The site on this ThiS family protein from Streptococcus poses a mixed chemical problem. Exposed hydrophobic side chains on its strands and loops lie beside a C-terminal tail that ends in serine and glycines and offers mostly backbone. An antibody has to cover the greasy surface while satisfying the polar groups it buries.

Target sequence: MKFKYLSKEVDYTTDNLESGINYLIEIDSEFKDTFLDKNGKLKWNCIIAKNGSILDFKRDNLAVVDIQPTDELFLMLQLSGG

Starting antibody Fv: VH: QVQLQESGPGLVKPSETLSLTCTVSGGSISSEYILWGWIRQPPGKGLEWIGSILASGVLFYNPSLKSRVTISVDTSKNQFSLKMNSMTAADTAVYYCARDLGDGDDELKGEIVHAIEYWGQGTLVTVSS VL: QSALTQPPSVSGAPGQRVAISCTGSSADDDYGDDVHWYQQLPRTAPKLLIYGNDKRPSGVPDRFSGSQSGTSASLVITGLQPEDEADYFCQSWDRSIYGIVFGTGTKVTVL

Modelled complex:
């Protein structure tokens, strides 16, 4: 699986979004500081695109999201006002 | 300095496909964090967002239109496009291309914005036999 | 589909104050989406008037102001002038659809 965020690319073999996010938290403090809230959850304004299509997910339940090891995930933050 | 210009046919027959292109000048479609959008306005009515695209090809669609709409980007031509199939009289509207308020530096923060700063002049598309 | 409700019209005499409300259910999802406002003069493209609830782009007079409280936003025009006669649209983001939503539009008439 390829993770894209903050103009970075990270490869990690997984079929589980929670495992992938936990890996990014472990290896990249900038990812953690940018995308996680004070409770260690993905920020409420985090958007993930799977292979160019918006992935619908609940940030309280990342383990059940339908992803494959060959997917490309693009992570971004939505701002309200610019 | 950014300028947007819509191009395409002003008349479409019922059941046919609308094809519009927006040409961008004074800036480039290169940032992965700038939304490029299509918005329409039926005569005398309100604004309806159709969809938006990032330079990476990531797509955002109005759910009510998603089944009929294709938006694409060609970064080499500095253009993005709208195709809408199965056109009806209800689709008669002015079609605008648009760019959000972002300045391209938001990639260091991983941020996208949704306020629209740049609008094309609009092109009237009439659906009539 | 539009999820933001605006009054269809408001009117005022020159020099008066008018207010336009913008209400929507999408703002109640606890992420505090900002509201933006557009002015559309007759036969022209919309123009960004207010962004981020209360910020004015360069060139927008300070008689235009915006605010947001709870699920409601407001655009206020003070010192109403004949050139303010236009349609006004609010706009926000709906996280449930990952998309832009516009308000229903308000025609401002200067008497």
């Amino acid at each position: 699986m390829k993770f894209k965020y903050l103009s970075k690319e990270v490869d990690y073999t997984t079929d589980n979004l929670e495992s992938g996010i936990n890996y990014l938290i472990e290896i990249d403090s900038e990812f953690k500081d940018t995308f996680l809230d004070k409770n260690g959850k993905l920020k409420w304004n985090c958007i993930i695109a799977k292979n160019g299509s918006i992935l619908d997910f609940k940030r309280d339940n990342l383990a059940v999201v339908d992803i494959q090891p060959t997917d490309e995930l693009f992570l971004m933050l939505q701002l309200s006002g610019g | 300095q950014v300028q947007l210009q819509e191009s395409g046919p002003g008349l479409v027959k019922p059941s046919e496909t609308l094809s519009l292109t927006c040409t961008v000048s004074g800036g480039s479609i290169s940032s992965e964090y700038i939304l490029w959008g299509w918005i329409r306005q039926p005569p005398g009515k309100g604004l309806e967002w159709i969809g938006s695209i990032l330079a990476s090809g990531v797509l955002f669609y109005n759910p009510s239109l998603k089944s009929r709409v294709t938006i694409s980007v060609d970064t080499s031509k500095n253009q993005f496009s709208l195709k809408m199939n199965s056109m009806t009289a209800a689709d008669t509207a002015v079609y605008y291309c648009a760019r959000d308020l972002g300045d391209g530096d938001d990639e260091l923060k991983g941020e996208i914005v949704h306020a629209i700063e740049y609008w094309g002049q609009g092109t009237l598309v009439t659906v009539s036999s | 589909q539009s999820a933001l409700t605006q009054p269809p019209s408001v009117s005022g005499a020159p020099g008066q104050r008018v207010a336009i409300s913008c209400t929507g259910s999408s703002a109640d999802d606890d992420y505090g989406d900002d509201v933006h406002w557009y002015q559309q003069l007759p036969r022209t493209a919309p123009k960004l008037l207010i962004y981020g609830n209360d910020k004015r782009p360069s060139g927008v007079p300070d008689r235009f102001s915006g605010s947001q409280s709870g699920t409601s936003a407001s655009l206020v025009i003070t010192g109403l002038q004949p050139e303010d006669e236009a349609d006004y649209f609010c706009q926000s983001w709906d996280r449930s659809i990952y998309g832009i939503v516009f308000g229903t539009g308000t025609k401002v008439t200067v008497l």

None of these binders has been made or tested, and every structure and binding effect is a prediction. Antibody residues carry HC or LC for the heavy or light chain and are numbered sequentially along each; residues without a prefix belong to the target.

At the start, CDR-H3 pairs with the backbone of Leu77 and Leu79, CDR-H2 covers the patch around Ala49 and Ile54, and the light chain meets Trp44 and the tail. Each design is made from the best so far, the incumbent, and compared with it.

## Design 1

LC Y31L, in CDR-L1, leaves computed binding about level, and the starting antibody remains the incumbent. The tyrosine rests against Trp44, whereas the leucine finds no lasting partner. That aromatic contact apparently contributes little.

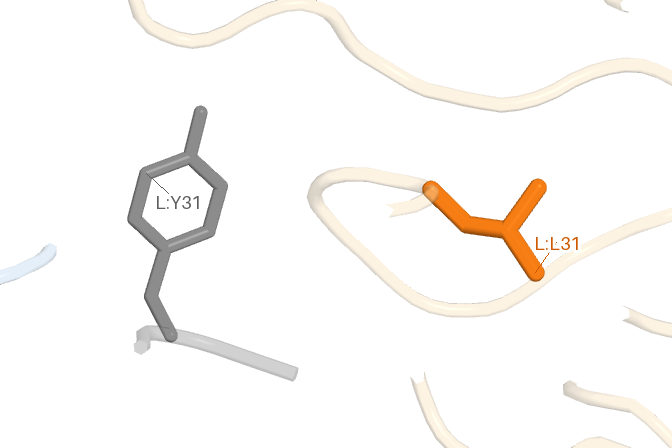
LC Y31L with the old binder laid onto the new pose, old side chain gray and new orange; target residues, blue in the close-ups, are too distant to appear here. Only one of the repeated predictions is pictured each time, with dashes for its possible hydrogen bonds; some don't hold up in repeat predictions, and the text doesn't count them.

## Design 2

HC L59T, HC H114N and LC Y31E together are expected to enhance affinity, and all are carried forward. LC Glu31 keeps the contact with Trp44 and adds a hydrogen bond, plausibly to the indole NH. HC Thr59, in CDR-H2, preserves the backbone bond to Gly52. In CDR-H3, HC Asn114 gives up the histidine's hydrogen bonds to Gln78, Leu79 and Ser80 and only grazes the target.

Elsewhere, HC Glu111 reaches Leu77 and LC Tyr98 bonds to Asp56. No mutation can be credited alone, but the histidine's network is evidently dispensable in this combination.

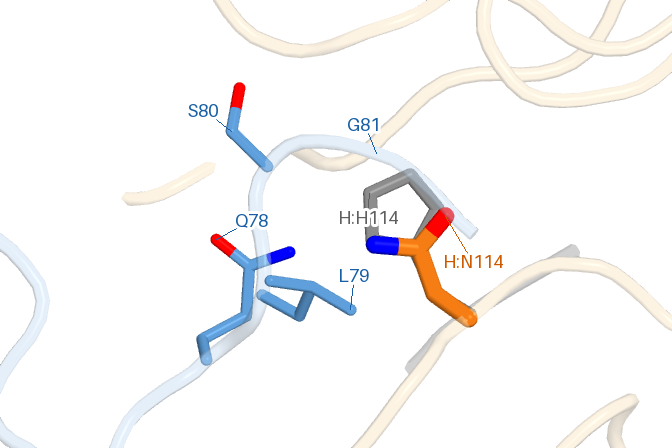
HC H114N beside target Gln78, Leu79, Ser80 and Gly81.

## Design 3

With LC D34E, LC Y51R and LC Y98R, computed binding drops sharply, so design 2 stays. LC Glu34 still bonds to Ser80 and Gly81, though it no longer lies against the latter. LC Arg51 reaches the Gly81 backbone from a framework position that had no consistent contact. In CDR-L3, LC Arg98 keeps Ile54 but loses the tyrosine's contact with Ile47 and its bond to Asp56. Replacing a ring with a flexible, charged chain over those isoleucines is a likely cost, though not an isolated one.

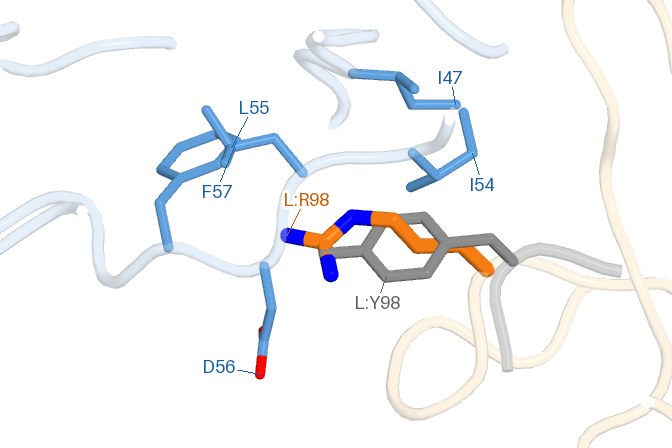
LC Y98R near target Ile47, Ile54 and Asp56.

## Design 4

HC V58F, HC N114V and LC Y98H make a much poorer predicted binder and are dropped. HC Phe58 extends the valine's footprint on Ala49 and Gly52 to Ser53, Ile54 and Met76, but the neighboring HC Thr59 loses its backbone bond to Gly52. The larger ring may be pushing CDR-H2 out of register. LC His98 loses Ile47 and Asp56, as arginine did, while HC Val114 remains marginal. A new bond from HC Tyr33 to the Leu75 backbone does not rescue the design.

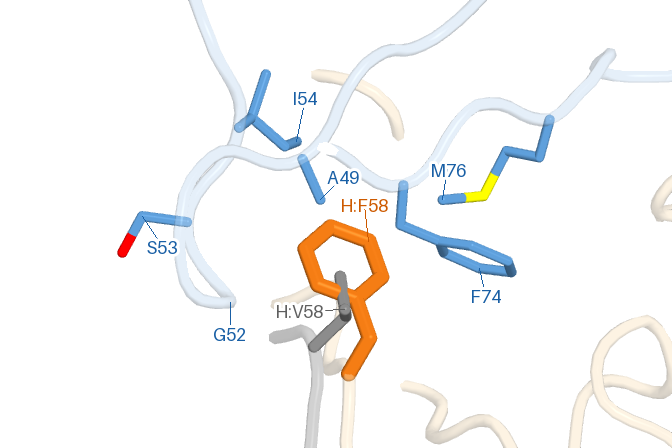
HC V58F among target Ala49, Gly52, Ile54 and Met76.

## Design 5

LC D29H scores about the same as the incumbent and is not kept. Aspartate and histidine both lie against Trp44, so this CDR-L1 position seems tolerant of charge and shape. Added contacts from HC Glu32 to Phe74 and LC His36 to Gly81 bring no clear benefit.

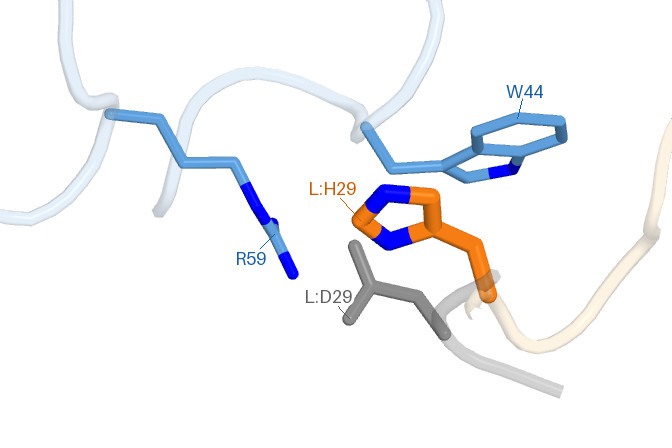
LC D29H with target Trp44 and Arg59.

## Design 6

Combining HC G110A, HC I112R and LC Y51E is expected to reduce affinity greatly, and design 2 stands. The complex cannot be placed reliably, so there are no new contacts to interpret. In the incumbent, HC Gly110 bonds to the Leu77 backbone, and HC Ile112 pairs with Leu77 and Leu79 while covering Met76 and Gln78. Arginine in that central, largely hydrophobic seat is my first suspect, but the other mutations could contribute.

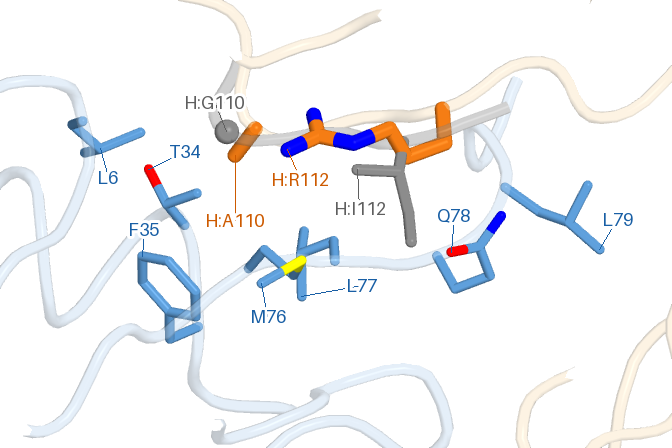
HC I112R and HC G110A with target Leu6 and Met76 through Leu79.

## Design 7

LC D34L alone raises computed binding and becomes the incumbent. The CDR-L1 aspartate makes hydrogen bonds to Ser80 and Gly81; the leucine drops them and lies along Leu79, Ser80 and Gly81. Burying a carboxylate costs desolvation energy, which those bonds may not repay, especially near the target's own acidic C-terminus. Leucine avoids that cost and gains a hydrophobic partner.

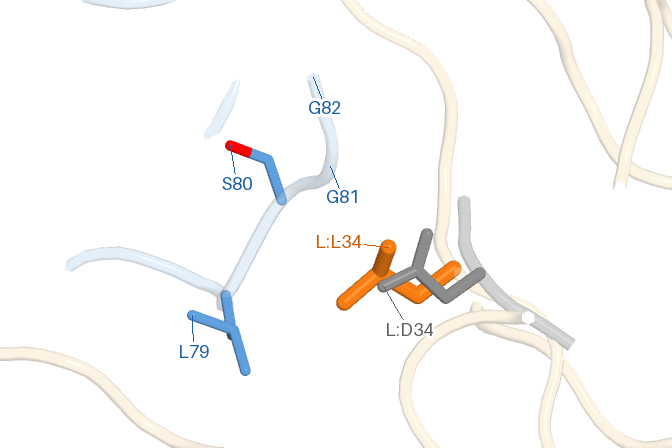
LC D34L along the target tail from Leu79 to Gly82.

## Design 8

Shortening that side chain with LC L34V makes no real difference to predicted affinity, and leucine stays. Valine holds Leu79 and Ser80 but misses Gly81, and heavy-chain contacts with Met76, Leu77 and Gln78 thin out. Nonpolar character seems to matter more here than exact length.

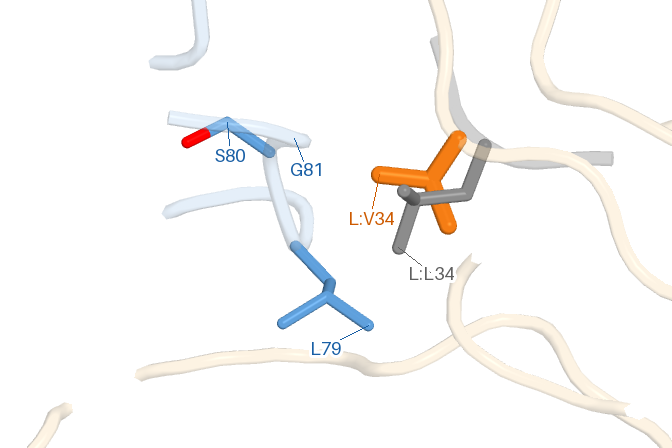
LC L34V next to target Leu79, Ser80 and Gly81.

## Design 9

HC G110H, HC E111M and LC G32N score above the incumbent and are all adopted. HC His110 trades the glycine's backbone bond to Leu77 for contact with Leu6 and a hydrogen bond to Ser7. HC Met111 spans Leu77 and Leu79, where glutamate met only Leu77, and a flexible nonpolar chain should suit those leucines better than a charge. LC Asn32 turns a glancing approach into a backbone bond with Gly81.

HC Tyr33 also gains the Ser7 backbone and HC Ile112 settles against Leu77, while HC Leu54 slips from Met76. The gain belongs to the mutations jointly.

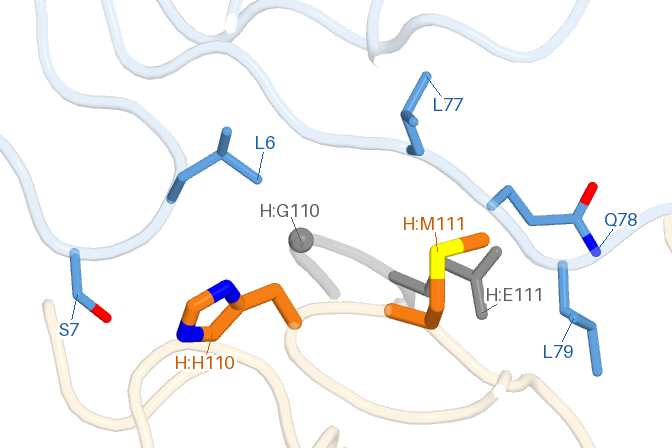
HC E111M and HC G110H with target Leu6, Ser7, Leu77 and Leu79.

## Design 10

For HC L108Y, computed binding hardly moves, and design 9 remains. Both side chains lean on Leu79 from CDR-H3, and the larger ring finds nothing further.

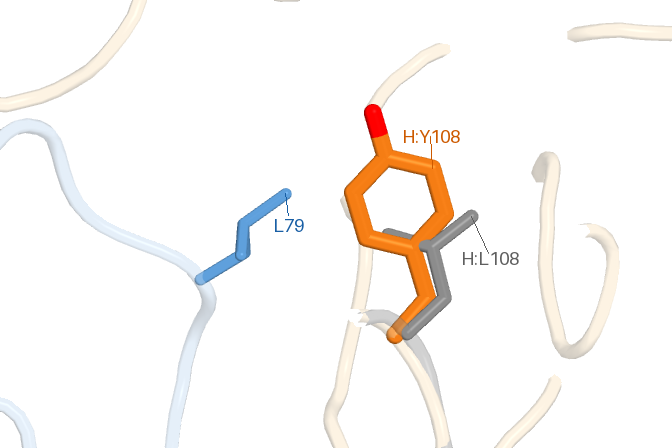
HC L108Y beside target Leu79.

## Design 11

HC G57A, HC E107R and HC N114D score level with the incumbent and are set aside. HC Ala57 skims Gly52 as glycine did, and HC Arg107 loses the glutamate's faint touch on Leu79. HC Asp114 converts a weak approach to Gln78 into a hydrogen bond. With design 2, this suggests that bonding to Gln78 from here is worth little, although opposing effects could be cancelling.

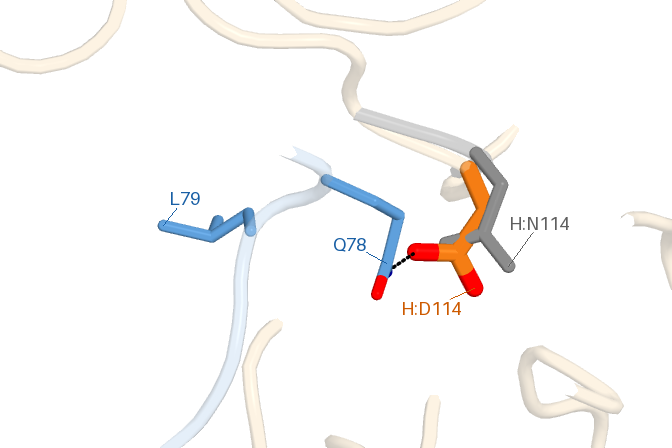
HC N114D near target Gln78 and Leu79.

## Design 12

Predicted affinity is essentially unchanged by LC E31R, LC L34F and LC R95W, so none is kept. LC Arg31 stays against Trp44 without the glutamate's hydrogen bond. LC Phe34 adds Gly81 to the leucine's current partners, Leu79 and Ser80. In CDR-L3, LC Trp95 spreads from Trp44 to Asn45, Ile47 and Gln78. The extra surface may merely offset the lost bond.

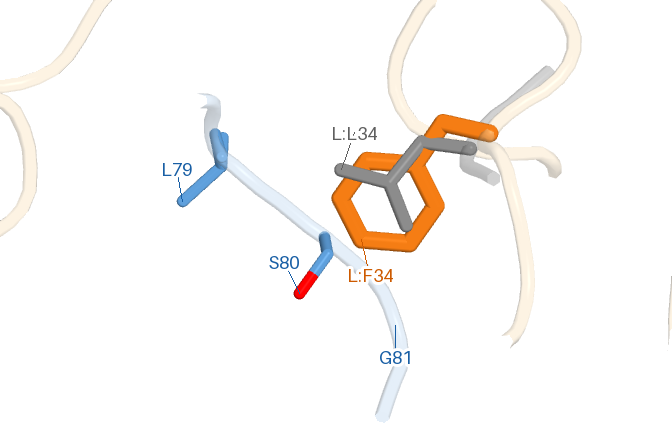
LC L34F against target Leu79, Ser80 and Gly81.

## Design 13

HC I112G, LC N32D and LC L34Q score below the incumbent and are discarded. HC Gly112 retains the backbone pairing with Leu77 and Leu79 but has no side chain to cover Met76, Leu77 and Gln78, and HC Val113 loses Leu79 too. LC Asp32 keeps the Gly81 backbone bond, and LC Gln34 adds its own while still contacting the tail. Lost hydrophobic burial in CDR-H3 is a plausible cause, perhaps compounded by the more polar CDR-L1.

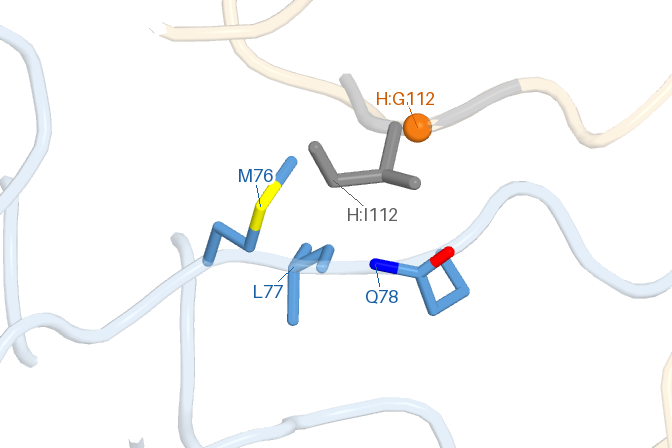
HC I112G facing target Met76, Leu77 and Gln78.

## Design 14

Computed binding goes far down with HC E32L, HC H110D and LC L34D, leaving design 9 in place. In CDR-H1, HC Leu32 only brushes Phe74, which the glutamate lay against. HC Asp110 abandons Leu6 and Ser7, and HC Tyr33 loses its bonds to their backbone. LC Asp34 exchanges contact with Leu79 and Ser80 for bonds to Gly81 and Gly82. That reverses the favorable mutation of design 7, and releasing the Leu6 loop probably adds to the damage.

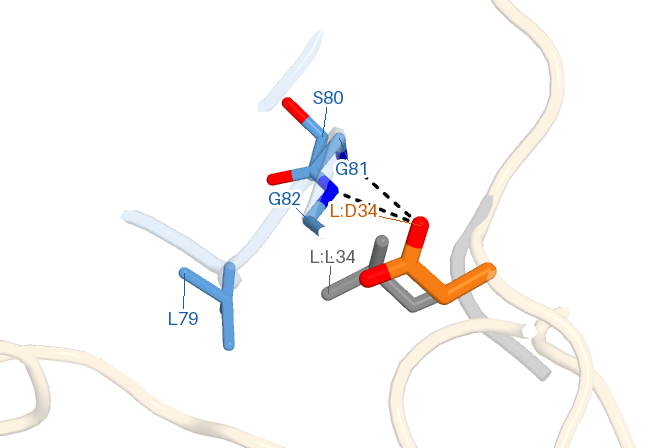
LC L34D by the target tail from Leu79 to Gly82.

## Design 15

HC V113P, LC N32G and LC R95K are expected to reduce affinity and are not retained. HC Pro113 largely loses the valine's hold on Leu79 and may constrain the paired stretch of CDR-H3. LC Lys95 replaces the arginine's contact with Trp44 by a bond to its backbone. LC Gly32 still bonds to Gly81, so that interaction does not require asparagine. Weaker coverage of Leu79 and Trp44 is a reasonable explanation.

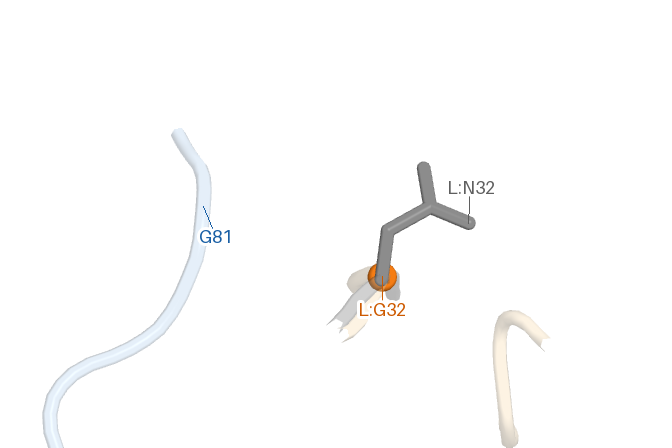
LC N32G with target Gly81.

## Design 16

HC L54F, HC T59V and LC L34F give a poorer predicted binder, and the incumbent is unchanged. HC Phe54 engages Phe74 and Met76, which leucine only grazes. HC Val59 keeps the Gly52 bond, and LC Phe34 again adds Gly81. HC Ile112 loses its side-chain contact with Leu77, but that also happens in the neutral designs 11 and 12. The contacts do not explain this decline.

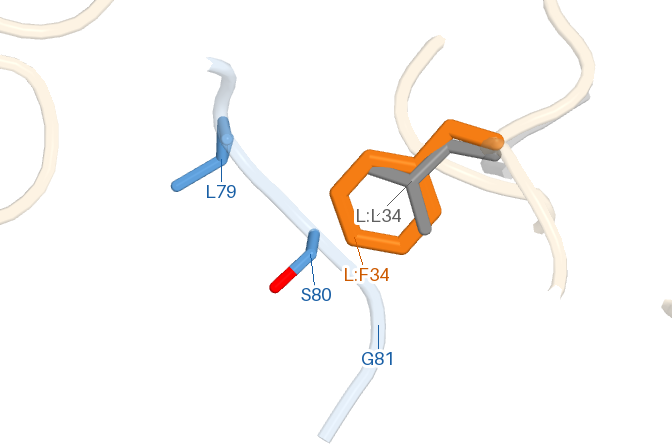
LC L34F alongside target Leu79, Ser80 and Gly81.

## What the target wants

The best overall is design 9, a far better predicted binder than the start, with a confidently modelled interface. It carries HC L59T, G110H, E111M and H114N, and LC Y31E, G32N and D34L.

Final antibody: VH: QVQLQESGPGLVKPSETLSLTCTVSGGSISSEYILWGWIRQPPGKGLEWIGSILASGVTFYNPSLKSRVTISVDTSKNQFSLKMNSMTAADTAVYYCARDLGDGDDELKHMIVNAIEYWGQGTLVTVSS VL: QSALTQPPSVSGAPGQRVAISCTGSSADDDENDLVHWYQQLPRTAPKLLIYGNDKRPSGVPDRFSGSQSGTSASLVITGLQPEDEADYFCQSWDRSIYGIVFGTGTKVTVL

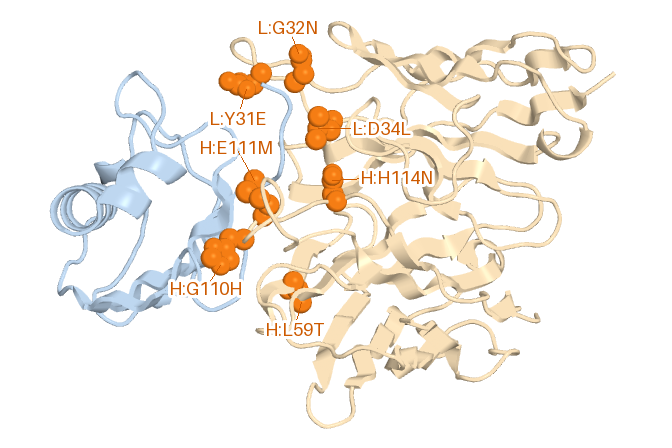
The whole final complex, target pale blue and binder pale orange, with side chains that differ from the start as orange spheres.

The predictions favor backbone pairing with Leu77 and Leu79, surrounded by nonpolar side chains: isoleucine at HC 112, methionine at HC 111 and valine at HC 113. The clearest single preference is for leucine over aspartate at LC 34, with valine doing about as well.

Around that core, the favored design holds Leu6 and Ser7 with HC His110 and HC Tyr33, and Gly52 and Gly81 through the backbones of HC 59 and LC 32. It keeps HC 58 small, covers Ile47 and Ile54 with the rings of HC Phe60 and LC Tyr98, and meets Trp44 with LC Glu31 and LC Arg95. Most of these preferences rest on combined mutations and are correspondingly tentative.

With the same caution, the predictions argue against charge or glycine at HC 112, proline at HC 113, acids at HC 110 or LC 34, replacing LC Tyr98, and bulky rings at HC 54 or HC 58. Extra hydrogen bonds to the tail and larger side chains do not reliably raise computed affinity.